# Fitting a nanobody to a phosphogluconate dehydrogenase domain

How do you cover a surface where flexible methionines and branched hydrocarbons lie beside polar and charged groups? A binder must match their shapes while compensating for the water it displaces. Here that surface belongs to the NAD-binding domain protein of a decarboxylating phosphogluconate dehydrogenase from Bacillota.

The target sequence: MKKIGFIGVGIMGKSMVRNLMKTGYELHIYARTKAKVDDVISEGAIFHESIKECVPGCDAVITIVGFPRDVEEVYFDEGGILENADPGTYLIDMTTTSPMLAEKISKEGTEKDSMCWMRL

The starting nanobody, 121 residues long: QVQLVETGGGLVQPGGSLRLSCAASGFTFSKSDMGWARQVPGKGLEWVSYIDSDGTADYQDSVKGRFTISRDNAKSTVYLQMNSLKPEDTAVYYCATLEISPETLRIRISWGQGTQVTVSS

A model of the two together, with the target as the first chain:
């Protein structure tokens, strides 16, 4: 496992991105406002303009976004994670305040031939 | 077993100050990132600040310049000094720790039970 997609690079997200880069992962990130993540980009993270560009080819995709409805949008909406993740991708959500939403993400990934449920 | 216990919340007038403390146990505190998040009932959590194991801190824009996060590794305690408090800062404040096991790619956030901060006349 080498390439990590990271969605939601806010205060806690930057800490996670930096720790993962120190370990040797290749970090592919998406954020709505690029200027807010310029520091981690200068440290070696690879920025993408959309989830569609960020997610393909990643071994795992980690999310930490603001609200439960935002998790649903980034996962299930057109151009989202589930549409663009390759089979066998691990999906890890750190945003969740709802166990039922986390379970839904695992089931939808399994139904789209993603292997995230085997590792989550 | 990870335990995080927040103290220091209360009622304060606008412009006032509070200092929150979070006593931690059950993990290697000195190697862990720590943070504060807040929640108005019925709304999602909002990250306020974090501090990494090296002492590097970051803040959300709305609290920058008013709030200061700090840690004392000898006491396994993280603090949030809140100055110039506004009614908009009213929330339950949660201490959190981030555990990363990079070889297995396990990421876990553990939460305290929260402490109420009320900013009102």
């Amino acid at each position: 496992m080498k390439k990590i997609g990271f969605i939601g690079v806010g205060i806690m997200g930057k800490s996670m991105v930096r720790n993962l880069m120190k370990t040797g992962y290749e970090l592919h990130i998406y954020a709505r406002t690029k200027a807010k993540v310029d520091d981690v980009i200068s440290e070696g993270a690879i920025f993408h303009e959309s989830i569609k560009e960020c997610v393909p080819g990643c071994d795992a995709v980690i999310t930490i976004v603001g609200f439960p409805r935002d998790v649903e949008e980034v996962y299930f909406d057109e151009g989202g994670i589930l549409e663009n993740a390759d089979p066998g991708t691990y999906l890890i959500d750190m945003t969740t305040t709802s166990p039922m939403l986390a379970e839904k993400i695992s089931k939808e990934g399994t139904e789209k031939d993603s292997m995230c449920w085997m590792r989550l | 077993q990870v335990q995080l216990v927040e103290t220091g919340g209360g009622l304060v007038q606008p412009g006032g100050s509070l200092r929150l403390s979070c006593a931690a146990s059950g993990f290697t505190f000195s190697k862990s990132d720590m943070g504060w998040a807040r929640q108005v009932p019925g709304k999602g959590l909002e990250w306020v600040s974090y501090i990494d194991s090296d002492g590097t801190a970051d803040y959300q824009d709305s609290v920058k310049g008013r709030f200061t996060i700090s840690r004392d590794n000898a006491k396994s305690t993280v603090y949030l000094q809140m100055n110039s408090l506004k009614p908009e800062d009213t929330a339950v404040y949660y201490c959190a720790t981030l555990e990363i096991s990079p070889e297995t790619l396990r990421i876990r956030i553990s939460w305290g039970q929260g402490t109420q901060v009320t900013v009102s006349s």

All structures and mutation effects here are computed predictions, not measurements. Numbering runs sequentially along each chain, without an antibody scheme. Each design is made from, and compared with, the best so far, called the parent sequence. Mutations are always in the binder, whose recognition loops are CDR1, CDR2 and CDR3.

## Tyr50→Arg/Leu105→Ala

Tyr50 in CDR2 rests against target Ile11, Met12 and Ser15, while Leu105 in CDR3 sits among target Met1, Ile4, Tyr25 and Ile92. Would arginine and alanine here give a better binder?

No, a far worse one is predicted, with no reliable binding position. Placing a charge beside nonpolar groups and shrinking a packed leucine could each be costly.

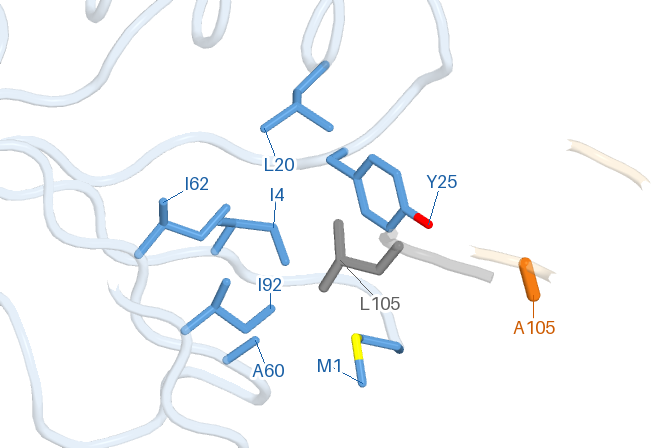
Leu105→Ala laid onto the parent's pose near target Ile4, Tyr25 and Ile92, with the old side chain gray, the new one orange and target residues blue. Dashes in these pictures mark polar contacts in a single prediction; the text goes by what most predictions agree on, which may be fewer bonds.

## Tyr50→Met/Ile107→Leu/Arg108→Glu

Tyr50 still lies on the target helix bearing Ile11. In CDR3, Ile107 meets target Ile62 and Met94, and Arg108 has no lasting partner. Are methionine, leucine and glutamate likely to make the binder stickier?

Yes, it is predicted to be stickier, and this becomes the parent sequence. The binder shifts: Met50 keeps target Ile11, Leu107 meets target Met12 and Met94, and Glu108 grazes target Arg119, which also forms a backbone hydrogen bond with Leu107. Leucine may fit the methionines better, but this design cannot apportion the credit.

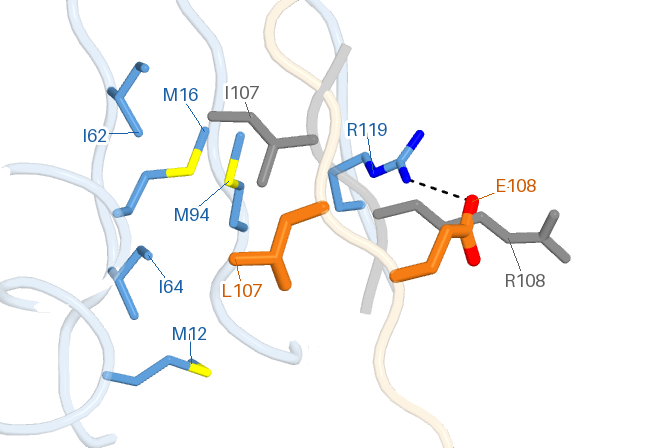
Ile107→Leu/Arg108→Glu beside target Met12, Met94 and Arg119.

## Ile100→Gln/Thr104→Lys/Leu105→Phe

In CDR3, Ile100 contacts target Met16 and Asn19, Thr104 brushes target Trp117, and Leu105 occupies the patch around target Ile4. What should we expect from glutamine, lysine and phenylalanine?

Binding is expected to diminish, so the parent stays. Gln100 hydrogen-bonds to target Ser15 and Asn19, and Phe105 additionally reaches target Leu20 and Ile62. However, binder Asp33 loses its bond to target Asn19, and binder Pro102 leaves target Thr23 and Tyr25. The new contacts apparently fail to repay those losses.

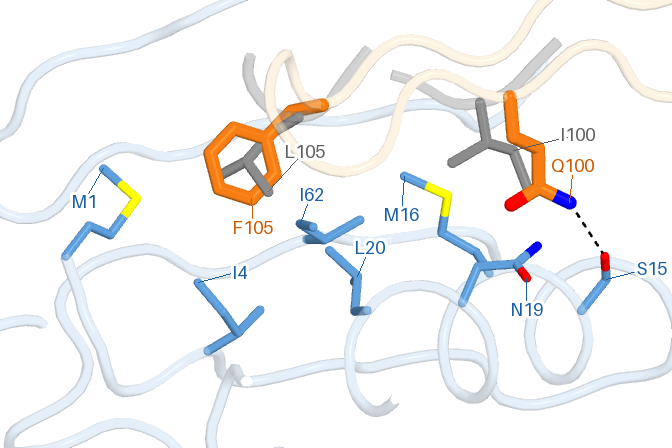
Leu105→Phe/Ile100→Gln with target Ile4, Ser15, Asn19 and Leu20.

## Tyr59→Lys/Arg106→Lys/Leu107→Phe

Tyr59 in CDR2 skims target Ile11. In CDR3, Arg106 skims target Met16 and Met94, and Leu107 lies against target Met12 and Met94. How do two lysines and a phenylalanine change affinity?

Predicted affinity is about the same, and the parent is kept. Lys106 has no steady partner, while Phe107 contacts target Met16, Leu20, Ile62 and Met94 but lacks the backbone bond to Arg119. This region seems able to accommodate an aromatic ring.

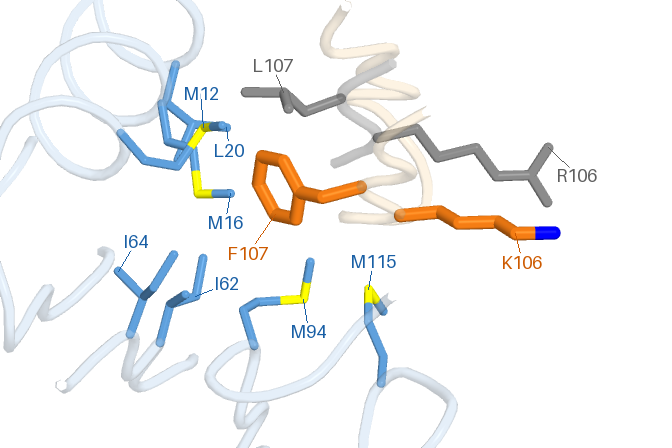
Leu107→Phe/Arg106→Lys near target Met16, Leu20, Ile62 and Met94.

## Tyr59→Val

Tyr59 makes only glancing contact with target Ile11. Is binding lower or higher with valine there?

Neither: modelled binding is essentially the same, and tyrosine stays. Valine brushes the same residue, suggesting that the ring contributes little.

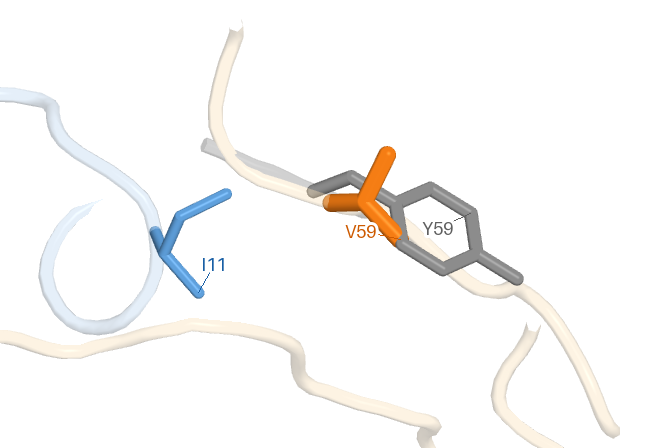
Tyr59→Val beside target Ile11, with the old binder laid onto the new pose.

## Met50→Tyr/Leu107→Ile/Glu108→Phe

Met50 touches target Ile11, Leu107 meets target Met12 and Met94, and Glu108 just reaches target Arg119. Would restoring tyrosine and isoleucine, with phenylalanine at 108, give a better binder?

No, the prediction is far worse and offers no dependable pose. The reversions may undo the earlier gain, although phenylalanine could also contribute.

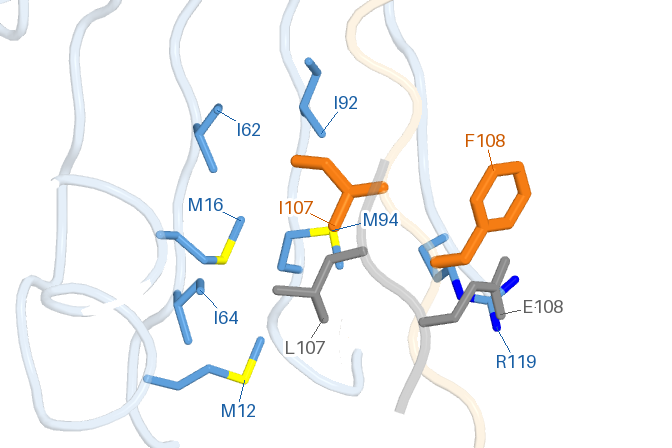
Leu107→Ile/Glu108→Phe with target Met12, Met94 and Arg119.

## Pro102→Ser/Leu105→Gly/Leu107→Gln

Pro102 in CDR3 rests on target Thr23 and makes a backbone hydrogen bond to target Tyr25. Leu105 and Leu107 cover nonpolar surface around target Ile4 and Met94. What is the expected effect of serine, glycine and glutamine?

Binding is expected to diminish greatly, and the binder cannot be placed with confidence. Together these mutations probably loosen the loop and strip away its hydrophobic grip.

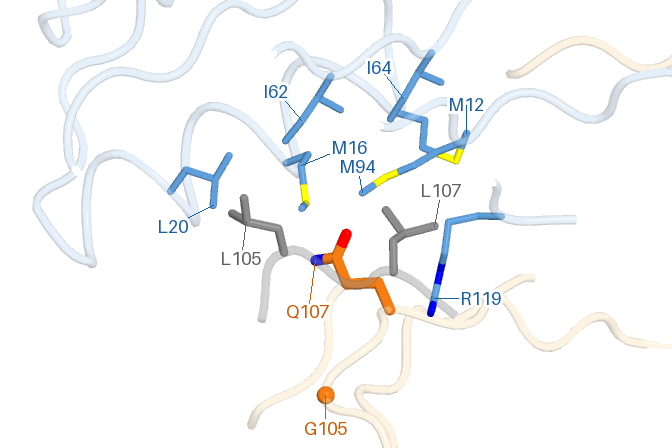
Leu107→Gln/Leu105→Gly laid onto the parent's pose near target Met12, Leu20, Ile62 and Met94.

## Asp52→Met/Leu105→Asn/Leu107→Pro

Asp52 in CDR2 has no stable contact, whereas the two leucines reach target strand residues including Ile92 and Met94. How do methionine, asparagine and proline change affinity?

They lower predicted affinity. In a shifted pose, Met52 grazes target Ser15 and Arg18, and Pro107 meets target Met16, Ile62 and Met94. Asn105 makes a backbone bond to target Tyr25 but none of leucine's packing, a plausible part of the loss.

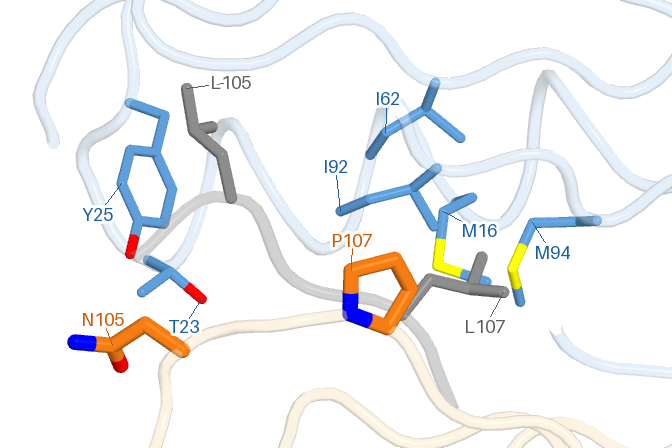
Leu105→Asn/Leu107→Pro near target Tyr25, Ile62 and Met94, with the old binder laid onto the new pose.

## Glu99→Phe/Ser101→Tyr

Neither Glu99 nor Ser101 in CDR3 consistently touches the target. Are phenylalanine and tyrosine likely to make the binder stickier?

Yes, computed binding improves, and both join the parent sequence. Neither ring finds a steady partner, but binder Arg106 gains a salt bridge to target Asp113. An indirect effect on loop shape is possible; direct contacts do not explain the gain.

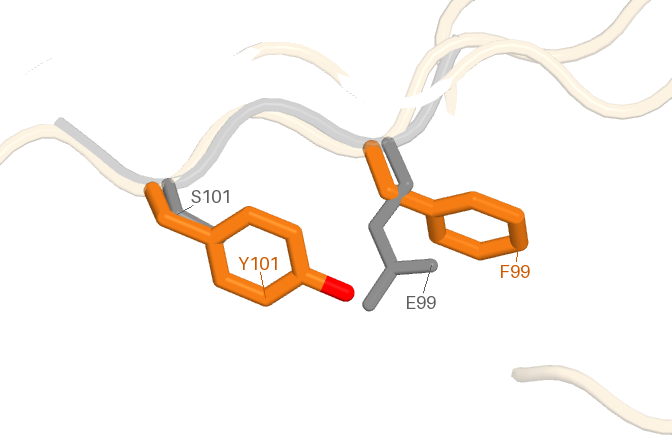
Glu99→Phe/Ser101→Tyr, with no target residue close enough to draw.

## Leu107→Gly

Leu107 lies against target Met12 and Met94. Is binding lower or higher when glycine removes its side chain?

Lower, in the prediction. Gly107 only skims target Met16, Met94 and Asp113, although binder Ile109 and Trp111 pick up target Thr96. This lone mutation suggests that leucine earns its place by filling nonpolar space, and perhaps by restraining the backbone.

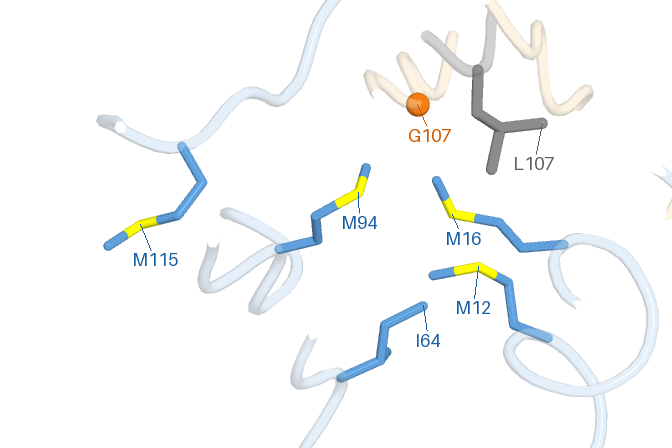
Leu107→Gly among target Met12, Met16 and Met94.

## Leu98→Val/Arg106→Tyr

Leu98 in CDR3 touches target Met12, while Arg106 pairs with target Asp113 and leans on target Met115. What should valine and tyrosine do?

They are expected to weaken binding. The binder moves, and Val98 reaches target Met12 and Met16, but Tyr106 finds no lasting contact. Losing the salt bridge may matter, though valine's effect cannot be separated.

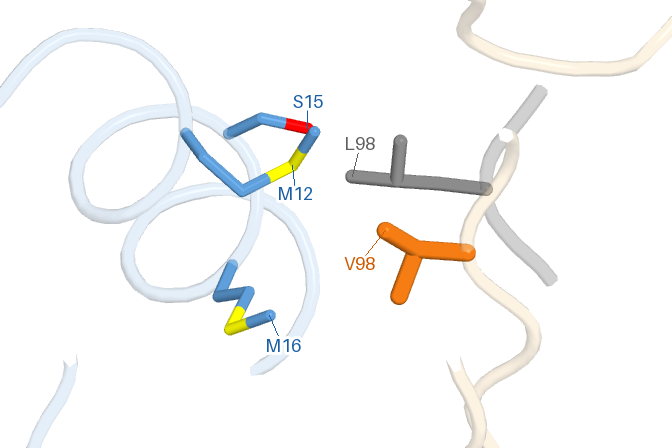
Leu98→Val beside target Met12, Ser15 and Met16.

## Leu98→Trp/Leu105→Gln

Leu98 again starts on target Met12, and Leu105 nestles among target Ile4, Leu20, Tyr25, Ile92 and Trp117. Are tryptophan and glutamine likely to make the binder stickier?

No, it is predicted to be much less sticky. In the altered pose, Trp98 spreads over target Met12 and Met16 and hydrogen-bonds to Ser15. Gln105 retains only target Trp117. Its polar amide probably suits the oily patch poorly, and tryptophan's bulk may help displace the loop.

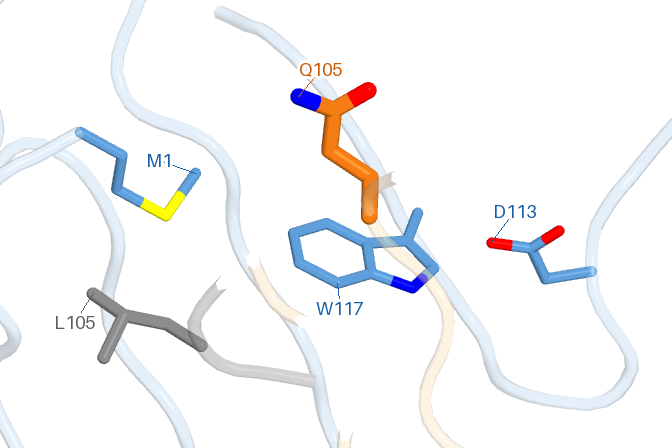
Leu105→Gln near target Met1, Asp113 and Trp117, with the old binder laid onto the new pose.

## Leu107→Ile

Leu107 still contacts target Met12 and Met94. What is the expected effect of its isomer, isoleucine?

Binding is expected to diminish, so leucine stays. Ile107 keeps target Met94 but exchanges Met12 for Met16 and Met115. With size unchanged, branching nearer the backbone is the likely drawback.

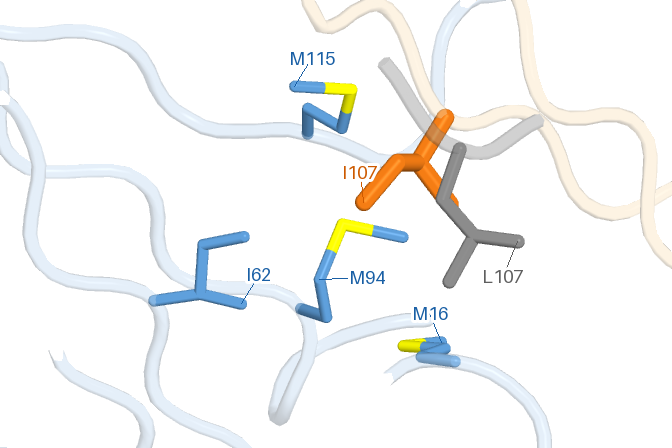
Leu107→Ile near target Met16, Met94 and Met115, with the old binder laid onto the new pose.

## Ile100→Val

Ile100 sits against Met16 and Asn19 on a target helix. How does trimming it to valine change affinity?

It raises predicted affinity, and valine enters the parent sequence. Val100 keeps only target Asn19, and binder Arg106 loses its salt bridge. Meanwhile, binder Trp47, Leu107 and Ile109 gain target Ile11, Ile62 and Met16, respectively. The smaller side chain may let other residues settle closer.

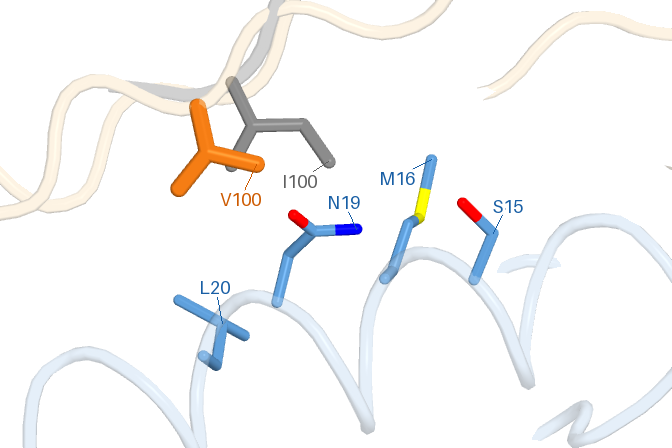
Ile100→Val beside target Ser15, Met16, Asn19 and Leu20.

## Thr104→Met/Glu108→Phe

Neither Thr104 nor Glu108 now holds a steady contact. Is binding lower or higher with methionine and phenylalanine?

Modelled binding is lower. Met104 stays unengaged, Phe108 brushes target Asp113, and binder Leu107 loses target Ile62. These small changes explain little, though the added bulk may disturb the loop.

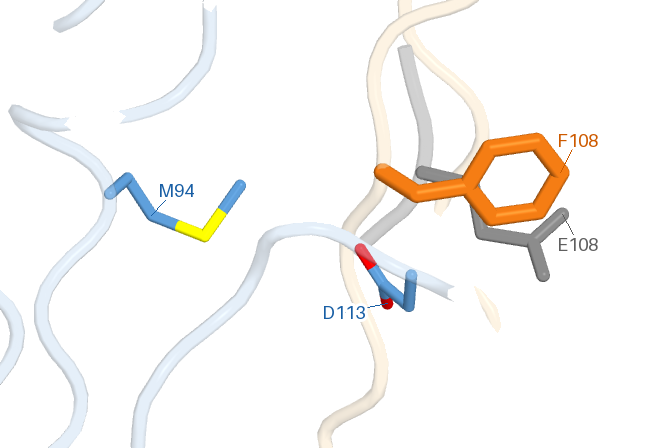
Glu108→Phe near target Met94 and Asp113.

## Leu107→Pro/Ile109→Glu

Leu107 now contacts target Met16, Leu20, Ile62 and Met94, and its CDR3 neighbor Ile109 covers target Met12 and Met16. Would proline and glutamate give a better binder?

No, a far worse one is predicted. Pro107 moves toward target Ile92 and Trp117, and Glu109 hydrogen-bonds to target Thr96 and Ser114. Binder Asp58 and Asp61 lose their salt bridges to target Lys14 and Lys36. A constrained backbone and a charge facing methionines may together force this rearrangement.

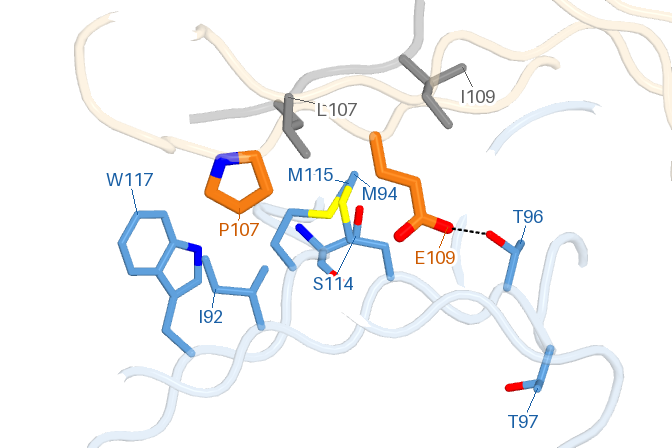
Leu107→Pro/Ile109→Glu with target Ile92, Thr96, Ser114 and Trp117.

## Met50→Tyr/Pro102→Ser/Ile109→Gln

Met50 covers target Ile11 and Met12, Pro102 holds target Thr23 and Tyr25, and Ile109 lies on target Met12 and Met16. Are tyrosine, serine and glutamine likely to make the binder stickier?

No, predicted binding falls sharply, with no trustworthy pose. Each mutation adds polarity at a packing position, so any could contribute.

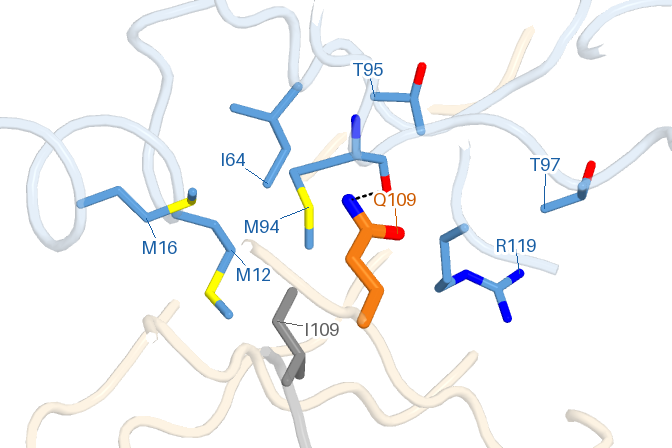
Ile109→Gln near target Met12, Met16 and Met94.

## What this target asks of a binder

The best design carries Tyr50→Met/Glu99→Phe/Ile100→Val/Ser101→Tyr/Ile107→Leu/Arg108→Glu. It is predicted to bind far better than the start, through a confidently modelled interface.

Its sequence: QVQLVETGGGLVQPGGSLRLSCAASGFTFSKSDMGWARQVPGKGLEWVSMIDSDGTADYQDSVKGRFTISRDNAKSTVYLQMNSLKPEDTAVYYCATLFVYPETLRLEISWGQGTQVTVSS

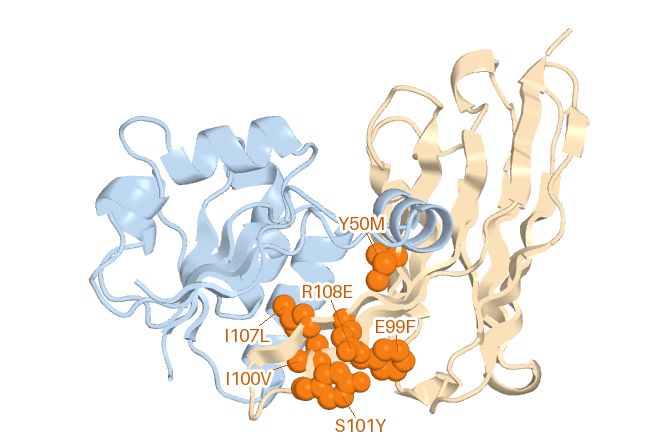
The final complex, with the target pale blue, the binder pale orange and side chains that differ from the start as orange spheres.

The predictions favor a hydrophobic CDR3 face: Leu98 and Ile109 on target Met12 and Met16, Leu105 among target Ile4, Tyr25 and Ile92, and Leu107 against target Met16, Leu20, Ile62 and Met94. Evidence is clearest at 107, where leucine beats glycine and isoleucine, while phenylalanine appears tolerated. Every design replacing Leu105 fares worse, although each also carries other mutations.

Nearby, the predictions favor compact valine at 100, proline at 102 and methionine at 50, the last two judged only in combinations. The aromatic pair at 99 and 101 seems to help indirectly, while position 59 is permissive.

In the final model, binder Asp33 hydrogen-bonds to target Ser15 and Asn19, and binder Asp58 and Asp61 pair with target Lys14 and Lys36. The framework adds Trp47 on target Ile11 and Met12, plus Leu45, Tyr94 and Trp111 around target Pro99. None of these binder positions is tested by mutation.

The predictions disfavor polar, charged or tiny replacements on the hydrophobic face, even when new hydrogen bonds appear. They favor keeping that face nonpolar and adjusting its shape in small steps.